Biochemist: Which surface of the target does this minibinder cover? The target is a DUF1398 domain-containing protein from a Bdellovibrionales bacterium, possibly just one domain of it.

Target sequence: MNKAILEETSTKSLSGEMTFPEVIMKLMSAGVESYRVDLYQNRKTFYMPNGEIYSESFDFQGPMIAADYSKAMLLSALEDIQNKRIDYRAFLKQIMLAGIANYHAYLNGRKVVYMSRNGELHVEDFPSAKK

Starting binder, 68 residues: SRSLSELEEEALELLRELGLGDQADTLMDFFMAYFARRSGIPPGSEEFEREFYEQFIEFLREELEERR

In silico complex, binder last:
């Protein structure tokens, strides 16, 4: 497991130096199967196909996670980061205000699953130029 | 200047060198979608594909250089 690559993607995401497709490409090259971001703990966990796990805290101070889920606010945050209107730190704050407690990106499944405090979920497929 | 098929083949070769040959179609589609949103160039035009591949190839070359 190349922890240096995993740490680099986390650091550069927070600094705005690396876009989401660049992160996914780097993680695919390191053999990562999926990763989870826990916004209660400010913790990112990477999962390898062989069962190895690497987990790290990230330095982030966000708002209280809203009690009620807002799909409209989540979709607005997704649109804004995909069009570079906000950076990753602002994105994390906005999804917490939308009531998102965690999300899990699945590299082979080509999707991110966002989950609220009550298990409401939104599946966001990786963006595609073809559709 | 190089043809679009030559640019695409170079991108595919660079992805294979990075160990990403099996994910190449997914990654190109993913990066194209991000390029479309940020460039303002309509997808499906020759201008779009040429600009995309030129920027993507440069990015992939930098990634390979970082491995050295």
């Amino acid at each position: 497991m190349n922890k240096a690559i995993l740490e680099e993607t986390s650091t550069k995401s927070l600094s705005g130096e690396m876009t989401f497709p660049e992160v996914i490409m780097k993680l695919m090259s390191a053999g990562v199967e999926s990763y989870r971001v826990d916004l209660y703990q400010n913790r990112k966990t990477f999962y390898m196909p062989n069962g190895e796990i690497y987990s790290e805290s990230f330095d982030f101070q966000g708002p209280m996670i809203a009690a009620d889920y807002s799909k409209a606010m989540l979709l607005s945050a997704l649109e804004d980061i995909q069009n570079k209107r906000i950076d990753y730190r602002a994105f994390l704050k906005q999804i917490m205000l939308a009531g998102i407690a965690n999300y899990h990106a699945y590299l082979n499944g080509r999707k991110v699953v966002y989950m609220s405090r009550n298990g409401e979920l939104h599946v966001e497929d990786f963006p595609s130029a073809k559709k | 200047s190089r043809s679009l098929s030559e640019l695409e083949e170079e991108a595919l070769e660079l992805l294979r060198e990075l160990g990403l040959g099996d994910q190449a179609d997914t990654l190109m589609d993913f990066f194209m979608a991000y390029f479309a949103r940020r460039s303002g160039i309509p997808p499906g035009s020759e201008e779009f594909e040429r600009e995309f591949y030129e920027q993507f190839i440069e990015f992939l070359r930098e990634e390979l250089e970082e491995r050295r």

Structural biologist: It covers a helical face bearing target Pro21, Ile24, Met25 and Met28, flanked by Arg110, the Phe126–Lys130 loop and the region around Gln82. The binder's second helix makes most of the contacts. All structures and outcomes here are computed, and none is measured.

Biochemist: Take binder leucine 20 to lysine, alanine 33 to glycine and tyrosine 34 to alanine.

Structural biologist: Leu20 rests on target Met25, Met28 and Ser29, Ala33 on Pro127, and Tyr34 on Pro21. The mutant ranks about level with the start, which remains the current lead. Lys20 and Gly33 only graze the target, while Ala34 meets its Pro21 and Pro127. The original side chains seem dispensable here.

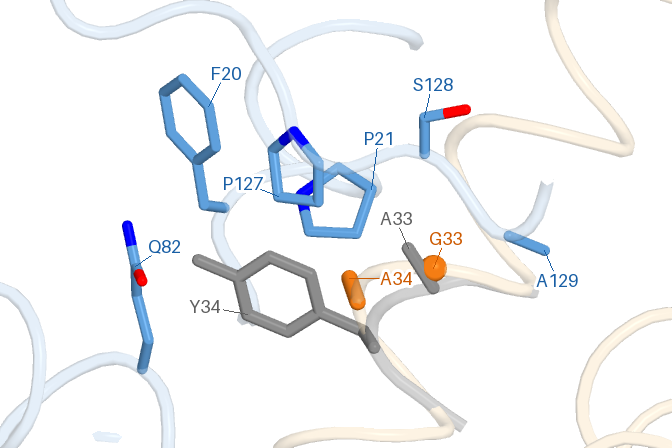
Tyrosine 34 to alanine and alanine 33 to glycine near target Pro21 and Pro127, with old side chains gray, new ones orange and target residues blue. Throughout, dashed lines are the polar contacts of just the one model drawn; the description keeps to bonds found in a majority of the models.

Biochemist: What about leucine 27 to phenylalanine, tyrosine 34 to asparagine and arginine 67 to glycine?

Structural biologist: Leu27 lies against target Met25 and Met28, Tyr34 meets Pro21, and Arg67 brushes Ser29. This mutant ranks far lower and cannot be placed reliably on the target. A rigid ring at 27 may fit poorly between the methionines, but no substitution is isolated.

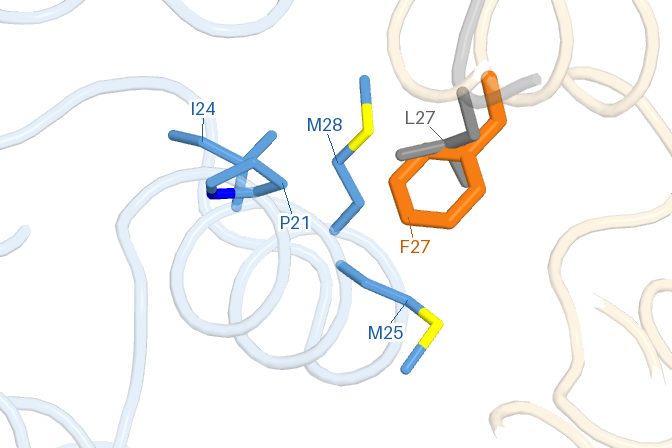
Leucine 27 to phenylalanine beside target Ile24, Met25 and Met28.

Biochemist: And leucine 20 to valine with threonine 26 to phenylalanine?

Structural biologist: Leu20 touches target Met25, Met28 and Ser29, and Thr26 hydrogen-bonds to Arg110. The calculation favors the pair, making this the current lead. Val20 gives up Met25, but Phe26 spans target Met28, Arg110 and Phe126, while binder Gln23 takes over the hydrogen bond. The ring plausibly covers nonpolar surface beyond threonine's reach, though valine may contribute.

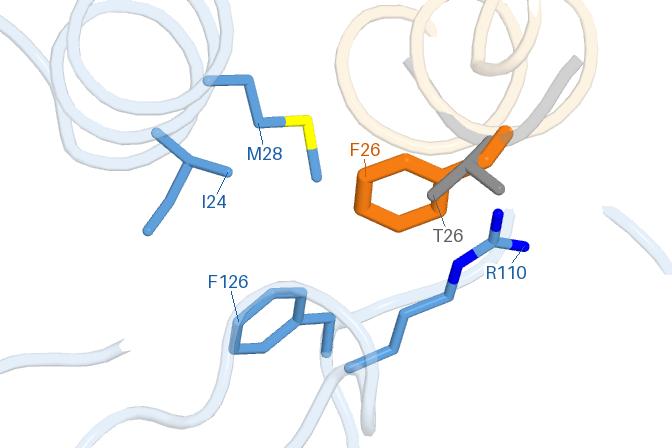
Threonine 26 to phenylalanine among target Met28, Arg110 and Phe126.

Biochemist: How about glutamine 23 to asparagine and arginine 37 to lysine?

Structural biologist: Gln23 contacts target Met28 and bonds to Arg110, while Arg37 leans on Gln82. The mutant ranks higher and becomes the current lead. Both new residues keep those partners, and binder Arg38 gains a hydrogen bond to the Gln82 backbone. Other contacts lapse, including binder Glu66's salt bridge to target Lys26, so the gain has no clear explanation.

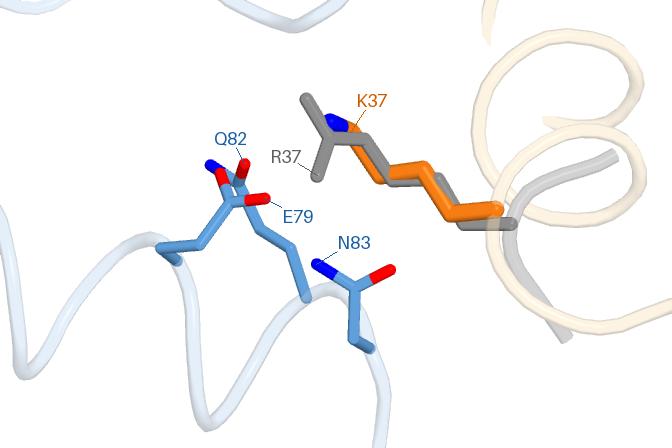
Arginine 37 to lysine near target Glu79, Gln82 and Asn83.

Biochemist: Consider valine 20 to aspartate, phenylalanine 30 to tryptophan and phenylalanine 59 to aspartate.

Structural biologist: Val20 skims target Met25 and Ser29. Phe30 nestles among target Phe20, Pro21, Ile24, Phe126 and Pro127, and Phe59 covers Glu22 and Met25. The combination is strongly disfavored. Asp20 hydrogen-bonds to target Ser29 and Trp30 keeps the same neighbors, but Asp59 loses steady contact. Uncovering Met25, putting an acid near Glu22 or crowding at 30 could each cost something.

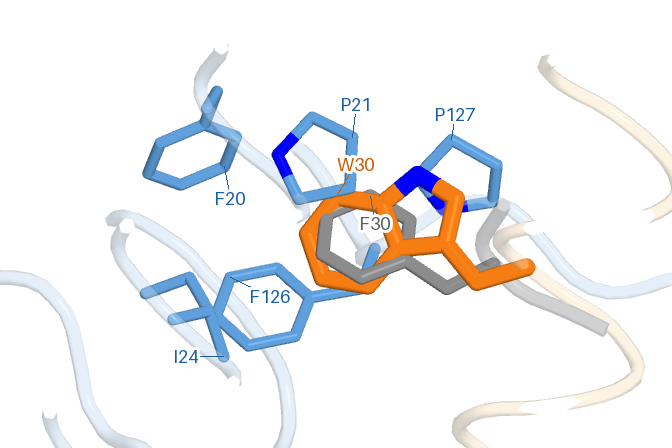
Phenylalanine 30 to tryptophan among target Phe20, Pro21, Ile24, Phe126 and Pro127.

Biochemist: What of phenylalanine 26 to glutamine, leucine 27 to arginine and phenylalanine 31 to tyrosine?

Structural biologist: Phe26 touches target Met28, Arg110 and Phe126, Leu27 the two methionines, and Phe31 Pro21, Glu22 and Met25. This ranks far below the current lead, with no dependable binding arrangement predicted. Polar groups on a largely greasy patch would probably shed water without finding partners.

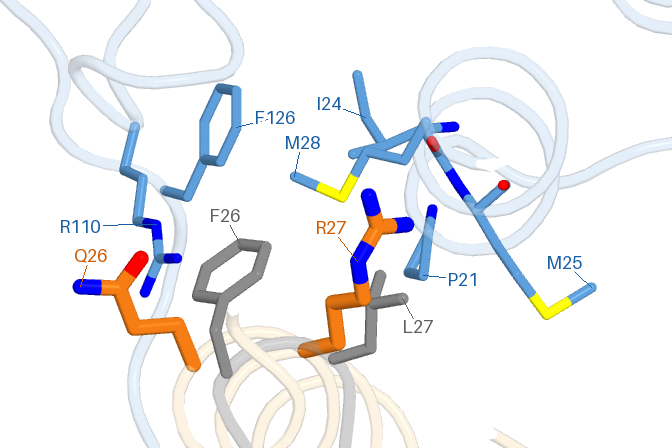
Leucine 27 to arginine and phenylalanine 26 to glutamine, overlaid on the earlier design's pose near target Met25, Met28 and Arg110.

Biochemist: Suppose we take phenylalanine 26 to threonine and glutamate 63 to phenylalanine.

Structural biologist: Phe26 bridges target Met28, Arg110 and Phe126, while Glu63 touches Met25 and forms a salt bridge with Lys26. The calculation strongly disfavors this mutant. Thr26 bonds to Arg110 but misses Met28 and Phe126. Phe63 lies against target Met25 and Lys26 without pairing the charge. Either loss could matter.

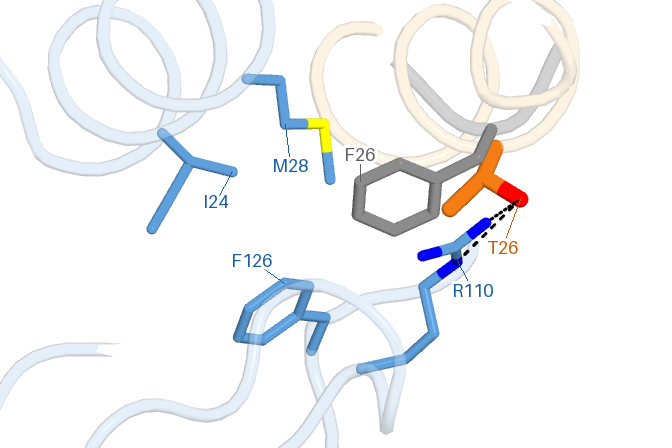
Phenylalanine 26 to threonine near target Met28, Arg110 and Phe126.

Biochemist: And phenylalanine 26 to arginine, arginine 38 to histidine and phenylalanine 59 to histidine?

Structural biologist: Phe26 has those same partners. Arg38 bonds to the backbone of target Ile81 and Gln82 and touches Lys84, and Phe59 covers Glu22 and Met25. The ranking falls steeply. Arg26 puts positive charge beside target Arg110, which loses its bond to binder Asn23. His38 drops the Ile81 bond, and His59 leaves Met25. Repulsion and lost nonpolar contact are both likely costs.

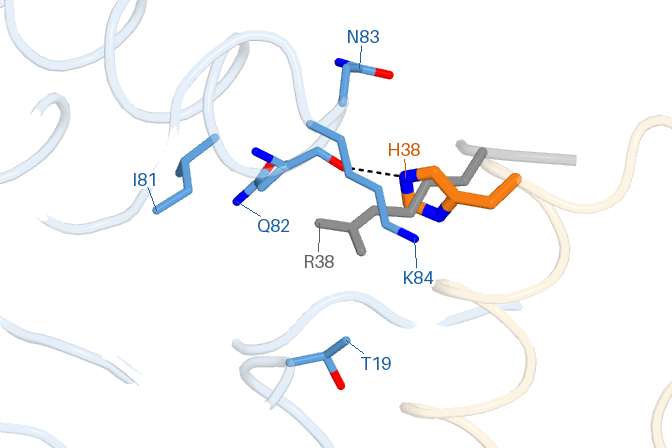
Arginine 38 to histidine near target Ile81, Gln82 and Lys84.

Biochemist: What happens with methionine 32 to lysine and tyrosine 34 to tryptophan?

Structural biologist: Met32 touches target Ala129, and Tyr34 now meets Phe20, Pro21, Gln82 and Pro127. The ranking is essentially unchanged, so the current lead stays. Both replacements keep their partners. Given the earlier alanine, position 34 seems to tolerate very different sizes.

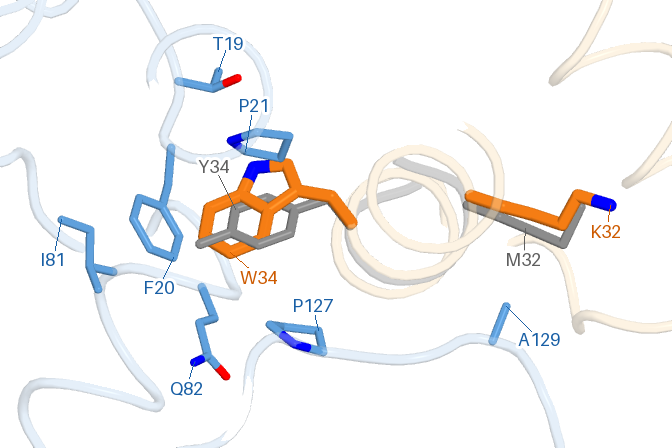
Tyrosine 34 to tryptophan and methionine 32 to lysine near target Pro21, Gln82, Pro127 and Ala129.

Biochemist: Then phenylalanine 30 to methionine with arginine 38 to glutamate?

Structural biologist: Phe30 occupies the pocket between target Pro21, Ile24 and Pro127, and Arg38 bonds to the Ile81 and Gln82 backbone. The calculation shows no real preference, and neither substitution is kept. Met30 reaches all the ring's neighbors, suggesting aromaticity is unnecessary. Glu38 trades the backbone bonds for a salt bridge to target Lys84, perhaps an even exchange.

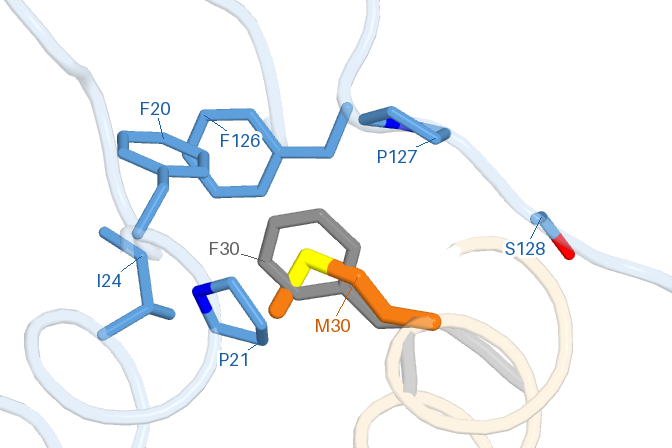
Phenylalanine 30 to methionine among target Phe20, Pro21, Ile24, Phe126 and Pro127.

Biochemist: How do leucine 15 to glutamate and phenylalanine 31 to isoleucine fare?

Structural biologist: Leu15 grazes target Met25, while Phe31 lies across Pro21, Glu22 and Met25. The mutant ranks lower. Glu15 settles against Met25, and Ile31 no longer reaches Glu22. The branched side chain may cover this surface less well, or a charge beside methionine may be unwelcome.

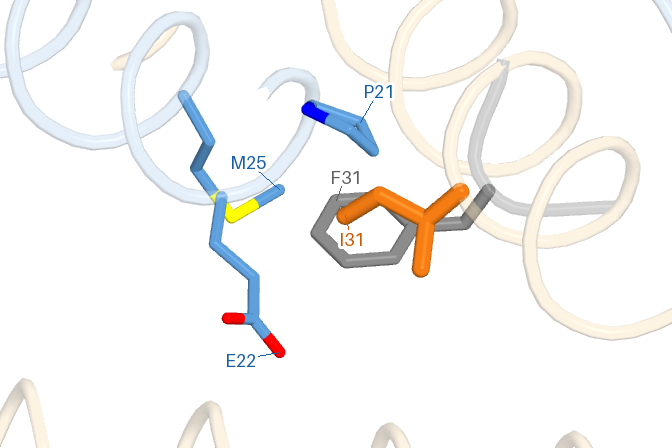
Phenylalanine 31 to isoleucine beside target Pro21, Glu22 and Met25.

Biochemist: And leucine 15 to asparagine with phenylalanine 30 to tyrosine?

Structural biologist: Leu15 just reaches target Met25, and Phe30 sits in its nonpolar pocket. These are heavily disfavored. Asn15 stays marginal and Tyr30 keeps the same neighbors, but binder Tyr34 and Arg38 lose contacts with target Gln82. The hydroxyl may crowd the pocket and shift the helix, although Asn15 could also disturb the binder's fold.

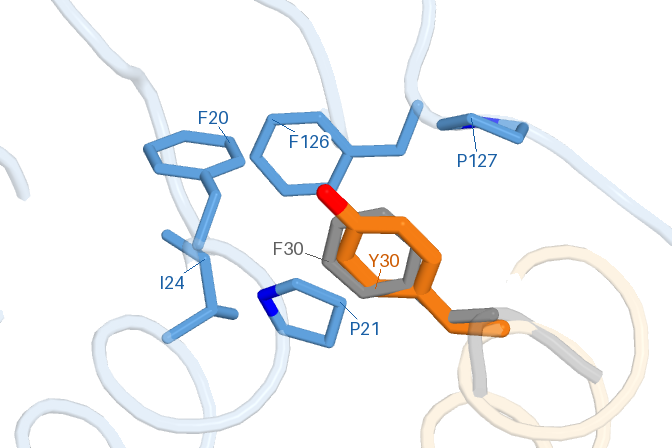
Phenylalanine 30 to tyrosine among target Phe20, Pro21, Ile24, Phe126 and Pro127.

Biochemist: What about glutamate 9 to glutamine, phenylalanine 30 to leucine and phenylalanine 59 to tyrosine?

Structural biologist: Glu9 has no lasting target contact, Phe30 fills the pocket, and Phe59 covers target Glu22 and Met25. This mutant ranks higher and takes over as the current lead. Gln9 stays clear of the target, and Tyr59 keeps both partners. Leu30 retains target Pro21, Ile24 and Pro127 but loses Phe20 and Phe126. A compact side chain may seat more easily, though the credit cannot be divided.

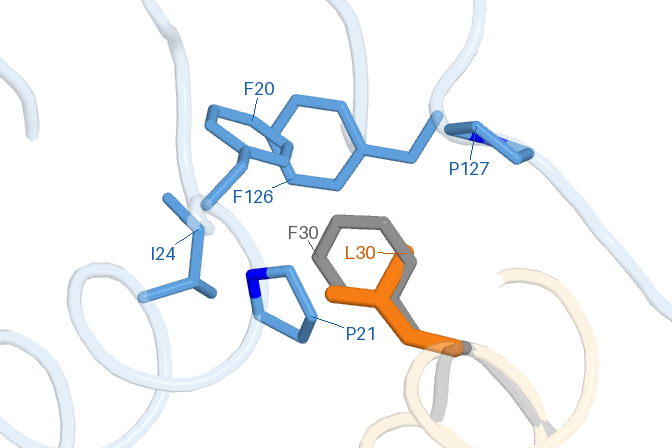
Phenylalanine 30 to leucine among target Phe20, Pro21, Ile24, Phe126 and Pro127.

Biochemist: Take leucine 27 to tyrosine, aspartate 29 to methionine and glutamate 63 to isoleucine.

Structural biologist: Leu27 touches target Ile24, Met25 and Met28, Asp29 hydrogen-bonds to Ser128 and the Ala129 backbone, and Glu63 pairs with Lys26. The result ranks much lower. Tyr27 loses Ile24, Met29 loses Ser128 while bonding backbone to backbone with Ala129, and Ile63 forfeits the salt bridge. The earlier mutants suggest that bulk at 27 and lost charge at 63 are plausible causes.

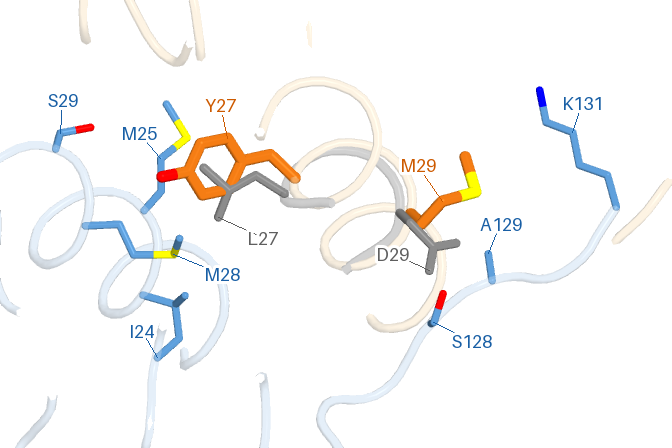
Aspartate 29 to methionine and leucine 27 to tyrosine near target Ile24, Met25, Met28, Ser128 and Ala129.

Biochemist: And phenylalanine 31 to tyrosine with alanine 33 to valine?

Structural biologist: Phe31 covers target Pro21, Glu22 and Met25, and Ala33 lies against Pro127, Ser128 and Ala129. The calculation strongly disfavors the pair. Both keep their partners, so the contacts do not explain the drop. Possibly the hydroxyl or valine's branching has too little room.

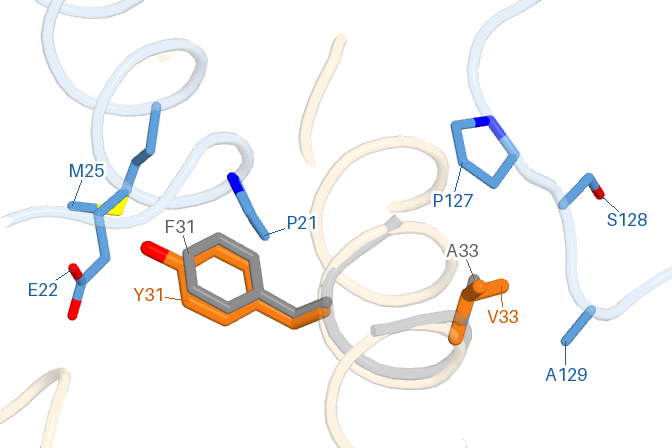
Phenylalanine 31 to tyrosine and alanine 33 to valine near target Pro21, Met25, Pro127 and Ala129.

Biochemist: What of phenylalanine 26 to glutamate and alanine 33 to arginine?

Structural biologist: Phe26 spans target Met28, Arg110 and Phe126, while Ala33 hugs the Pro127–Ala129 stretch. Together they rank far lower. Glu26 forms a salt bridge with Arg110 but abandons Met28 and Phe126. Arg33 retains only Pro127, and binder Asp29 loses its bond to Ala129. Charge pairing apparently cannot offset lost nonpolar contact, a crowded loop, or both.

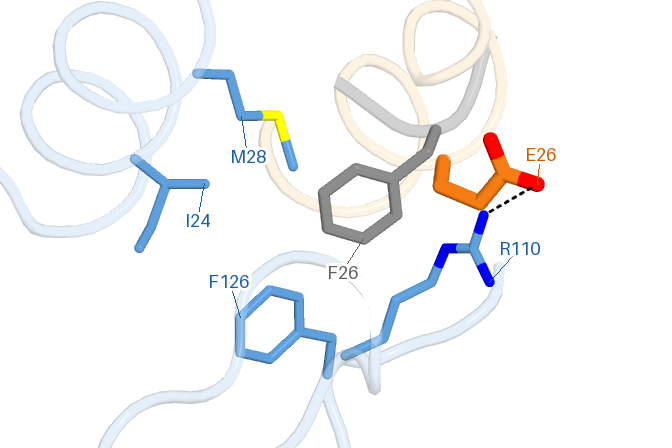
Phenylalanine 26 to glutamate near target Met28, Arg110 and Phe126.

Biochemist: Consider leucine 18 to methionine, phenylalanine 31 to valine and tyrosine 59 to valine.

Structural biologist: All three touch target Met25. Phe31 and Tyr59 also meet Glu22, and Phe31 reaches Pro21. This mutant is sharply disfavored. Met18 keeps its contact, but Val31 only skims Pro21 and Val59 has no steady partner. Valines are probably too short to cover this helix.

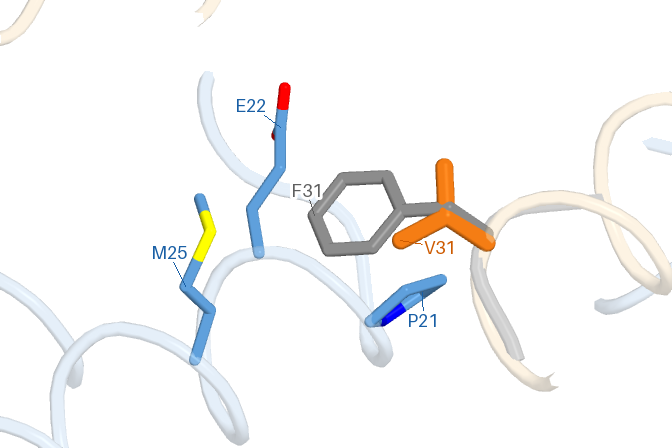
Phenylalanine 31 to valine beside target Pro21, Glu22 and Met25.

Biochemist: And aspartate 29 to tryptophan with arginine 67 to tyrosine?

Structural biologist: Asp29 hydrogen-bonds to target Ser128 and Ala129, and Arg67 to Ser29. The mutant ranks about the same, leaving the current lead in place. Trp29 lies against target Ala129 and Lys130, with a backbone bond to Ala129, while Tyr67 brushes Ile5 and Ser29. The original side-chain hydrogen bonds appear replaceable.

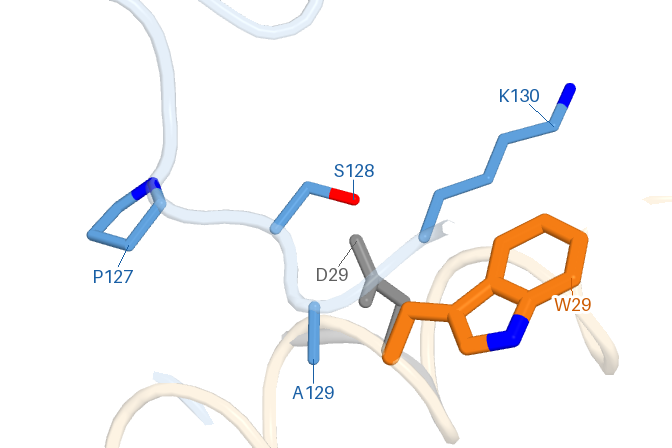
Aspartate 29 to tryptophan beside target Pro127, Ser128, Ala129 and Lys130.

Biochemist: Which design comes out best overall?

Structural biologist: It is the current lead, carrying Gln9, Val20, Asn23, Phe26, Leu30, Lys37 and Tyr59. It ranks far higher than the start, with a confidently predicted interface.

Final sequence: SRSLSELEQEALELLRELGVGDNADFLMDLFMAYFAKRSGIPPGSEEFEREFYEQFIEYLREELEERR

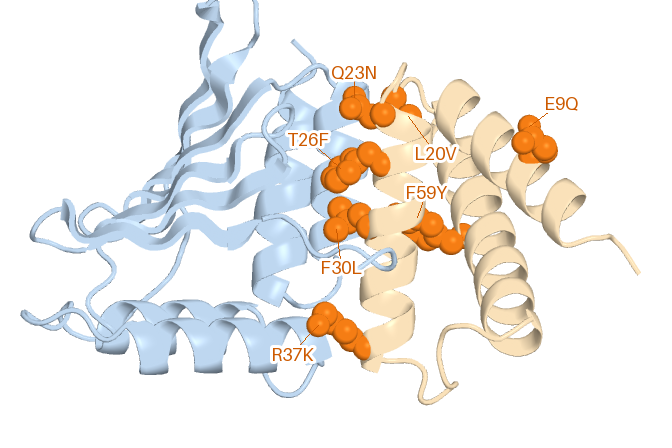
The final complex, with the target pale blue, the binder pale orange and side chains that differ from the start as orange spheres.

Biochemist: So what does this target want from a binder?

Structural biologist: The predictions favor close nonpolar coverage of target Pro21, Ile24, Met25 and Met28. On the binder, that means phenylalanine at 26 and 31, leucine at 27, leucine or a similarly sized nonpolar residue at 30, and phenylalanine or tyrosine at 59. Around these, they favor a small residue at 33, an amide at 23 for target Arg110, and glutamate at 63 for target Lys26. Binder positions 29, 32, 34, 38 and 67 each accept some variation.

The calculation argues against polar or charged residues at 26, bulkier ones at 27 and 33, tyrosine or tryptophan at 30, tyrosine at 31, and shorter side chains at 31 and 59. Because the substitutions come in groups, each of these preferences is an inference.